# Mutating a nanobody against the toxin RelE

The starting design is a nanobody that sets all three of its binding loops (CDRs) against its target, the bacterial addiction module toxin RelE. Plausible as they may seem, the structures and binding effects described here are computed predictions, not measurements.

Target sequence: MSSSRKIPAIFYRNESGSEPVREWLKTLDKADRQTVGEDIAYVQYKWPIGKPRVDHLRGPIWEVRSKIGNRIARVLFAVEESEMILLHAFVKKTQQTNPADIELATKRLKEWINGQSN

Starting nanobody: AVQLQASGGGFVQPGGSLRLSCAASGFTFINDRVGWFRQAPGKEREFVSYIYLASGNTYYEDSVKGRFTISRDNSKNTVYLQMNSLRAEDTATYYCAAGPWFGIDDSEDDFKYWGQGTQVTVSS

In silico complex, binder last:
């Protein structure tokens, strides 16, 4: 039996104290932010899950997609020690997440893991 | 169901201190935000502070920075507001509230669950 406990979502925070996904959420209007947040919450509750809500991209990096109006929001995350780390988010890219976005998320995950051990 | 119980209010002289507590039950997640709002008679409810339960990150309204400290004790499912250097203008009913982590602004509309208030009175 999988646990019914929801894994927490944590904003990645860089060395300067900036939280890119949190700042990105601020750029959305309230309705779109609610949609993205609720889709992430669904993943938090159901993890592990796959398509259609979530795709595995590369290594530890996963993507949750949200339809916000005529656009698709993409949030790249990893699950580390039962925590969902929100690493990178964007709206564009109608087909596939490009390698540069995956590489950015991977870099941020490594930085987050190192920051936790300091 | 989420339930919040605020306590610790009281009568105190200017310059004094109080610690408010917000005990939570029905939380199935440690990822919510829990915060404090206050309302003086005849005024609108205003934001005081909130804390992200998962990360421990805190946020404060400017007039309370340096005087108030919000903290959490996840083992007791409780959030605290330590209020130091109290002033007459801090007199209000204090409410604790909880909402989702993705509610970013300090608007009361983003906090879905509310406790009953606890009165703080600062007077000589």
């Amino acid at each position: 039996m999988s646990s019914s406990r929801k894994i927490p979502a944590i904003f990645y925070r860089n060395e300067s104290g900036s939280e890119p996904v949190r700042e990105w959420l601020k750029t959305l209007d309230k309705a779109d932010r609610q949609t993205v947040g609720e889709d992430i919450a669904y993943v938090q509750y159901k993890w592990p899950i796959g398509k259609p809500r979530v795709d595995h991209l590369r290594g530890p990096i996963w993507e949750v997609r949200s339809k916000i109006g005529n656009r698709i929001a993409r949030v790249l995350f990893a699950v580390e020690e039962s925590e969902m780390i929100l690493l990178h988010a964007f709206v564009k890219k109608t087909q596939q997440t490009n390698p540069a976005d995956i590489e950015l998320a991977t870099k941020r995950l490594k930085e987050w893991i190192n920051g936790q051990s300091n | 169901a989420v339930q919040l119980q605020a306590s610790g209010g009281g009568f105190v002289q200017p310059g004094g201190s109080l610690r408010l507590s917000c005990a939570a039950s029905g939380f199935t997640f440690i990822n919510d935000r829990v915060g404090w709002f206050r309302q003086a008679p005849g005024k609108e409810r205003e934001f005081v502070s909130y804390i992200y339960l998962a990360s421990g990150n805190t946020y404060y309204e400017d007039s309370v920075k340096g005087r108030f400290t919000i903290s959490r004790d996840n083992s007791k499912n409780t959030v605290y507001l330590q209020m130091n250097s109290l002033r007459a203008e801090d007199t209000a009913t204090y409410y604790c509230a909880a909402g989702p982590w993705f509610g970013i602004d300090d608007s009361e509309d983003d906090f879905k669950y509310w406790g009953q208030g606890t009165q703080v009175t600062v007077s000589s």

Residues are numbered sequentially along each chain, without an antibody numbering scheme. In CDR3, Trp101 lies against RelE's Ala9, Phe11, Ile40 and Leu86 and hydrogen-bonds to its Gln44. The binder's Phe102 and Ile104 rest on target helices, and its Asp110 forms a salt bridge with RelE's Lys30. CDR2 reaches the target's Phe11, Glu19 and Arg22, while CDR1 sits by its Pro8.

## Phe102Tyr

Q: The binder's Phe102, in CDR3, rests on RelE's Gln34 and Gly37. What does adding a hydroxyl do?

A: The mutation is predicted to be advantageous, and this design becomes the running best. Tyrosine touches the same two residues, so the contacts do not explain the gain, though a more polar ring may suit the surroundings.

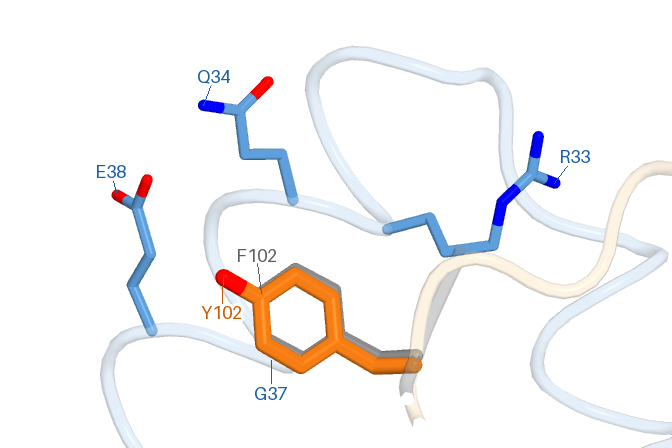
Phe102Tyr with the old side chain in gray, the new one in orange, and target residues Arg33, Gln34, Gly37 and Glu38 in blue. Dashes in these pictures mark polar contacts in a single prediction; the text counts only contacts that most of the models share.

## Asn31Phe

Q: In CDR1, Asn31 touches RelE's Pro8 and hydrogen-bonds to its Gln44 and Ala9 backbone. How does phenylalanine compare?

A: It ranks lower and is dropped. Phe31 finds no lasting contact, although the binder's Asp32 now pairs with target Lys6 and its Ala54 meets target Pro8. The bulky ring may fit this loop poorly.

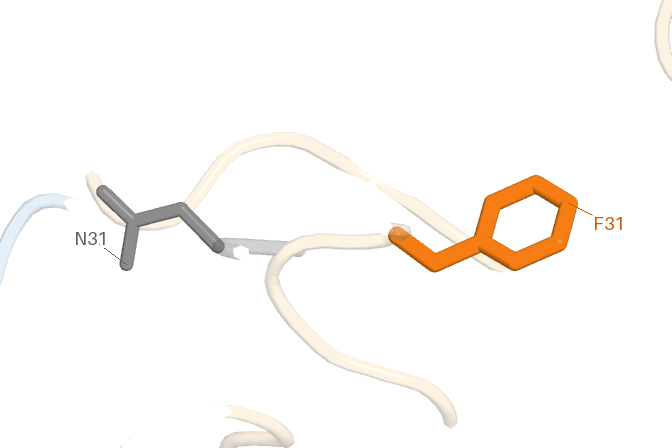
Asn31Phe, with the old binder laid onto the new pose and no target residue near enough to draw.

## Ile104Val

Q: Ile104 of CDR3 lies against the target's Leu25, Lys26 and Arg33. What happens when it is one carbon smaller?

A: The design scores above the running best and replaces it. Val104 keeps those partners, adds RelE's Phe11 and Arg22, and hydrogen-bonds to that arginine through its backbone. The binder's Tyr52 also settles against target Arg22, and its Asp110 pairs with target Arg33. A smaller side chain probably lets the loop sit closer.

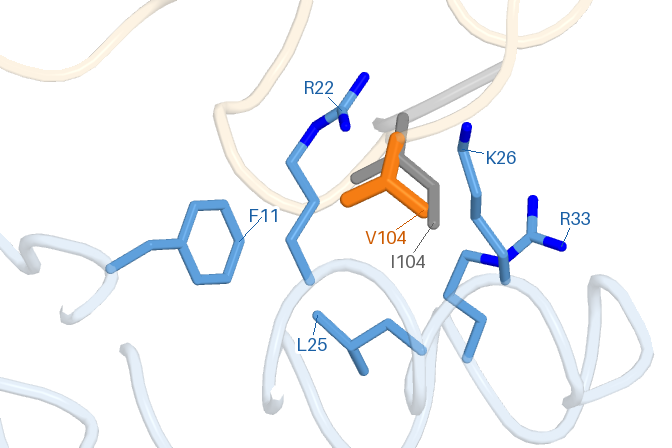
Ile104Val among target residues Phe11, Arg22, Leu25, Lys26 and Arg33.

## Val104Gln

Q: The binder's Val104 contacts RelE's Phe11, Arg22, Leu25, Lys26 and Arg33. How does polar glutamine fare there?

A: The mutation is predicted to be tolerated, ranking about level, and valine stays. Gln104 only grazes target Arg33, and several contacts elsewhere disappear. New CDR1 packing may compensate: Phe29 reaches RelE's Lys6 and Ile7, and Ile30 reaches its Ala41.

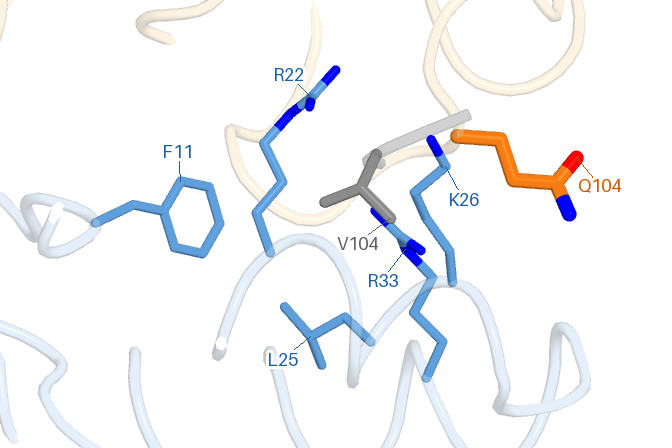
Val104Gln with target residues Phe11, Arg22, Leu25, Lys26 and Arg33.

## Asp105Glu

Q: Asp105 in CDR3 forms a salt bridge with RelE's Arg33. Does the length of the acid matter?

A: The ranking hardly moves, so aspartate remains. Glu105 keeps the bridge and also leans on the arginine, but the binder's Asp110 loses its own bridge there, and its Tyr52 stops packing against target Arg22. These changes plausibly cancel.

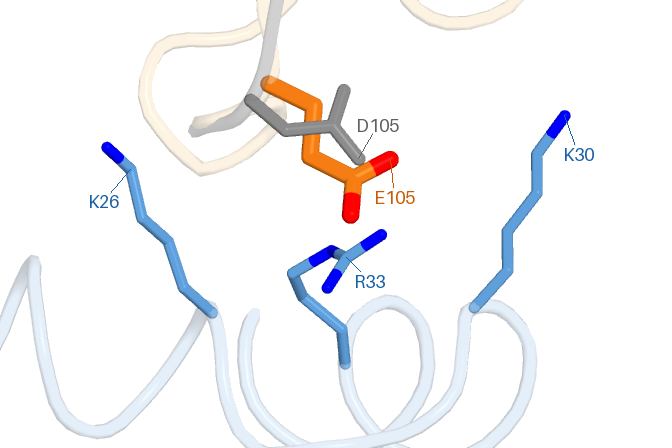
Asp105Glu beside target residues Lys26, Lys30 and Arg33.

## Val104Trp

Q: What if tryptophan replaces the binder's Val104, amid RelE's Phe11, Arg22, Leu25, Lys26 and Arg33?

A: This design scores below the running best. Of those target residues, Trp104 retains only Lys26 and Arg33. The binder's Asp105 switches from target Arg33 to Arg22 and Lys26, and its Tyr102 leaves target Gln34. The indole seems too large to sit where valine does.

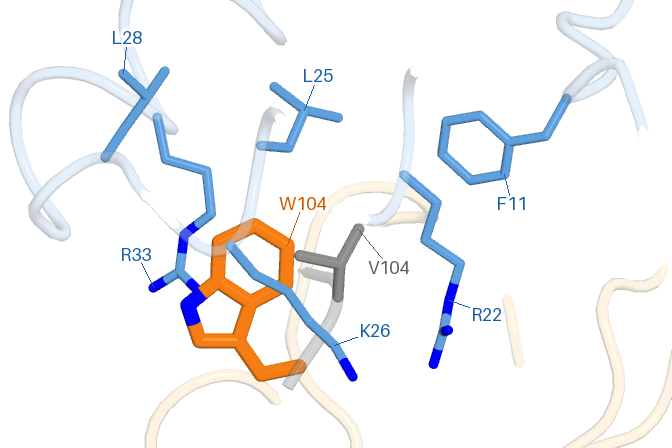
Val104Trp with target residues Phe11, Arg22, Leu25, Lys26, Leu28 and Arg33.

## Ala54Asp

Q: Ala54, in CDR2, lightly brushes the target's Pro8 and Ile10. What follows from placing an acid here?

A: The mutation is predicted to be highly damaging. Asp54 meets RelE's Pro8 and hydrogen-bonds to its Ala9 backbone, yet the binder's Trp101, Asn57 and Val104 lose links to target Gln44, Arg13 and Phe11, respectively. Accommodating a charge beside nonpolar residues may cost more than the new bond returns.

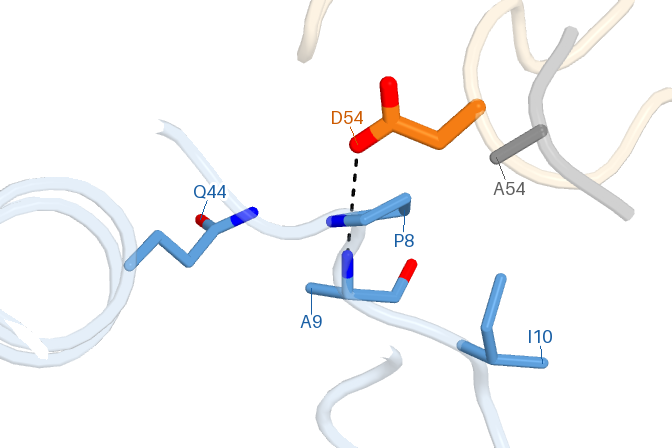
Ala54Asp near target residues Pro8, Ala9, Ile10 and Gln44.

## Tyr102Lys

Q: The binder's Tyr102 covers RelE's Gln34 and Gly37. How does a flexible, positive side chain compare?

A: It ranks far worse. No reliable pose emerges, so its contacts cannot be read. Losing the flat ring is one possible cause.

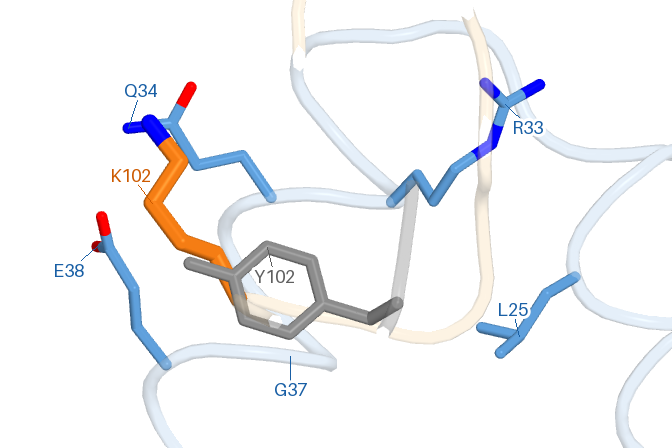
Tyr102Lys laid onto the earlier design's pose, with target residues Leu25, Arg33, Gln34, Gly37 and Glu38.

## Tyr50Trp

Q: Tyr50 of CDR2 hydrogen-bonds to the target's Arg22. What does a larger aromatic do?

A: The design ranks lower, and tyrosine is kept. Trp50 scarcely reaches the arginine, and the binder's Tyr52 loses its hydrogen bond to it too. The two hydroxyls probably hold that side chain in a way an indole cannot.

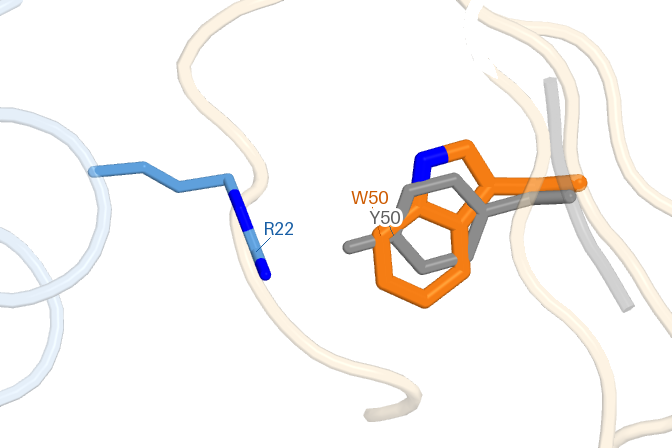
Tyr50Trp next to target residue Arg22.

## Ile30Arg

Q: In the running best, Ile30 of CDR1 only skims RelE's Pro8. How does arginine fare?

A: It scores about the same and is not adopted. Arg30 comes near the target's Arg5, a like charge, but solvent exposure may soften the repulsion.

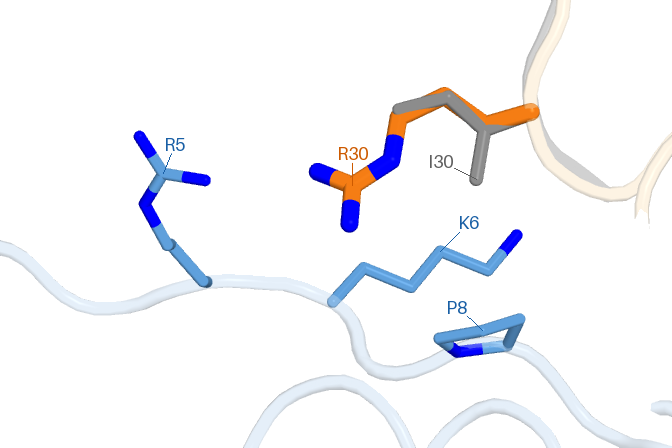
Ile30Arg with target residues Arg5, Lys6 and Pro8.

## Ile30Leu

Q: What if the binder's Ile30, with its faint touch on target Pro8, becomes its isomer leucine?

A: The swap is predicted to be tolerated, leaving the running best unchanged. Leu30 just brushes RelE's Lys6 and Pro8, suggesting that this position contributes little in the current pose.

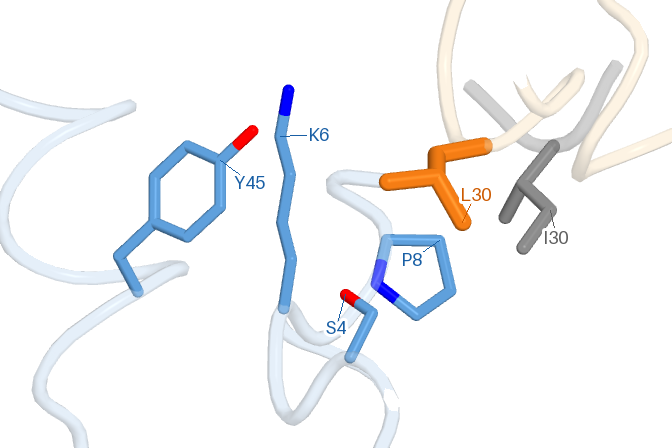
Ile30Leu with target residues Ser4, Lys6, Pro8 and Tyr45.

## Tyr102Thr

Q: The binder's Tyr102 lies over RelE's Gln34 and Gly37. What happens with threonine, which also carries a hydroxyl?

A: The design scores far below the running best. Thr102 makes only glancing contact with target Leu25, Arg33 and Gly37. The binder's Asn31 loses its bond to target Gln44, and its Ser55 leaves target Ile10. A hydroxyl apparently cannot stand in for the ring.

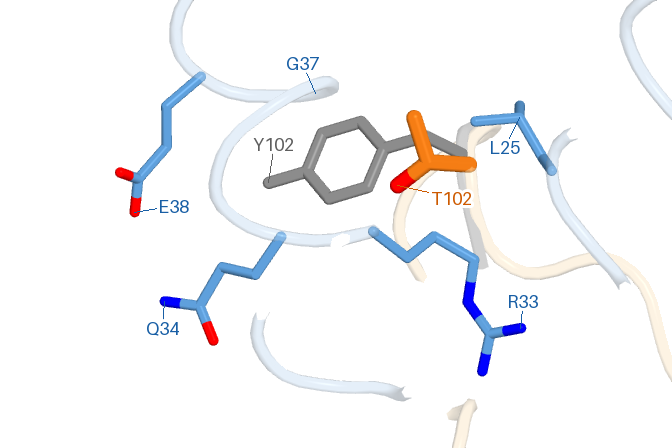
Tyr102Thr among target residues Leu25, Arg33, Gln34, Gly37 and Glu38.

## Asn31Asp

Q: The binder's Asn31 contacts RelE's Pro8 and hydrogen-bonds to its Gln44 and Ala9 backbone. What does turning the amide into an acid do?

A: This design ranks higher and becomes the running best. Asp31 has no stable target contact, and the binder's Tyr52 stops packing against target Arg22, but its Phe29 now lies on RelE's Lys6, Ile7 and Pro8. Since phenylalanine at position 31 also gives up the asparagine's contacts, the benefit may come from a CDR1 arrangement that the small acid favors.

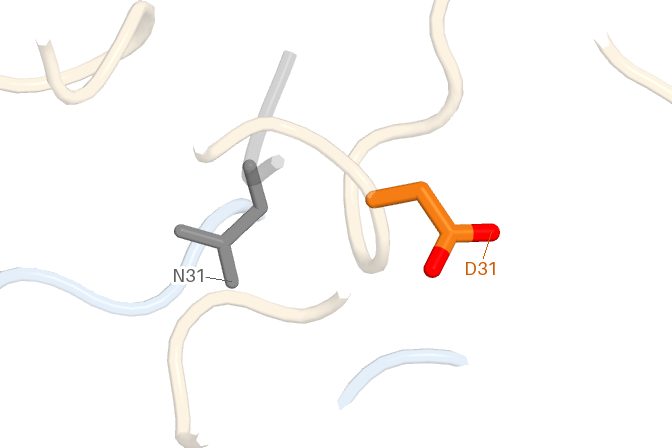
Asn31Asp, with the old binder laid onto the new pose and no target residue within drawing range.

## Ser55Ile

Q: Ser55 in CDR2 sits against the target's Ile10. How does a larger, nonpolar residue compare?

A: The mutation is predicted to be severely damaging. Ile55 touches the same residue, while the binder's Phe29 loses target Pro8. Crowding is possible, but these modest changes do not explain so large a drop.

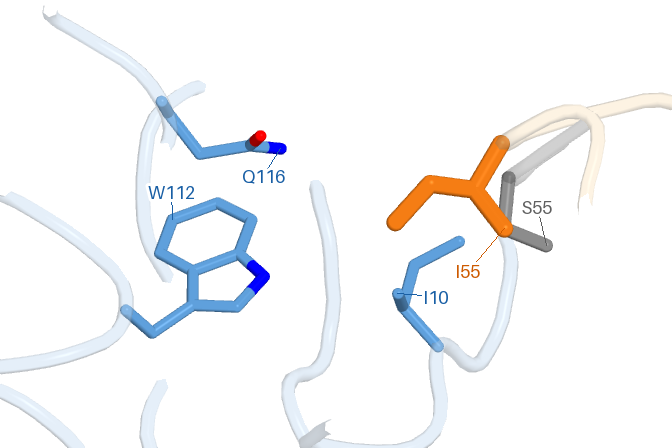
Ser55Ile with target residues Ile10, Trp112 and Gln116.

## Tyr102Gly

Q: What happens when glycine replaces the binder's Tyr102 over RelE's Gln34 and Gly37?

A: The design ranks far lower. Gly102 hardly meets target Arg33 and Gly37, the pose shifts, and the binder's Phe29 comes away from target Lys6, Ile7 and Pro8. The ring probably helps seat the whole nanobody by covering the flat patch that Gly37 leaves on the target helix.

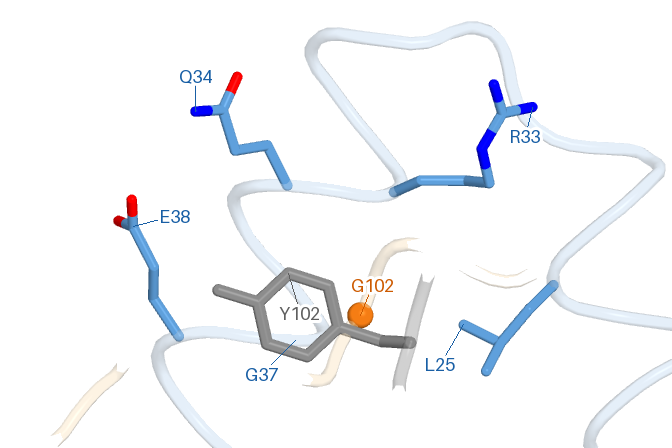
Tyr102Gly with target residues Leu25, Arg33, Gln34, Gly37 and Glu38.

## Asn31Asp/Phe102Tyr/Ile104Val

The best design overall carries these three mutations. It ranks far better than the start, and its interface is predicted with confidence.

Final nanobody: AVQLQASGGGFVQPGGSLRLSCAASGFTFIDDRVGWFRQAPGKEREFVSYIYLASGNTYYEDSVKGRFTISRDNSKNTVYLQMNSLRAEDTATYYCAAGPWYGVDDSEDDFKYWGQGTQVTVSS

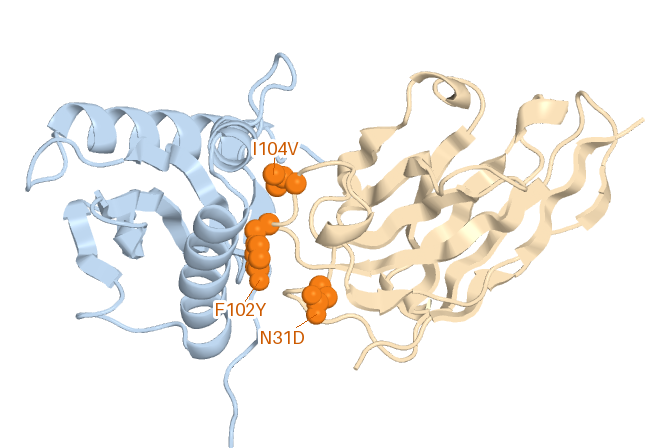
The final complex, with RelE in pale blue, the nanobody in pale orange and the Asn31Asp/Phe102Tyr/Ile104Val side chains as orange spheres.

## What RelE wants from a binder

The predictions favor an interface built around CDR3. Trp101, never varied here, covers RelE's hydrophobic patch around Phe11 and Ile40. Binder position 102 needs an aromatic ring, preferably tyrosine. Compact valine suits position 104, although glutamine ranks similarly, and acids at 105 and 110 complement the target's Arg33 and Lys30.

In CDR2, the models favor Tyr50 bonding to RelE's Arg22, with small, uncharged residues at 54 and 55 beside the target's Pro8 and Ile10. The binder's Asn57 and Tyr59 add hydrogen bonds to target Glu19. In CDR1, aspartate is preferred at 31, with Phe29 and Ile30 supplying the packing, including against RelE's Gln44 and Tyr45.

The predictions argue against removing the binder's ring at 102, and against tryptophan at 50 or 104, phenylalanine at 31, aspartate at 54 and isoleucine at 55.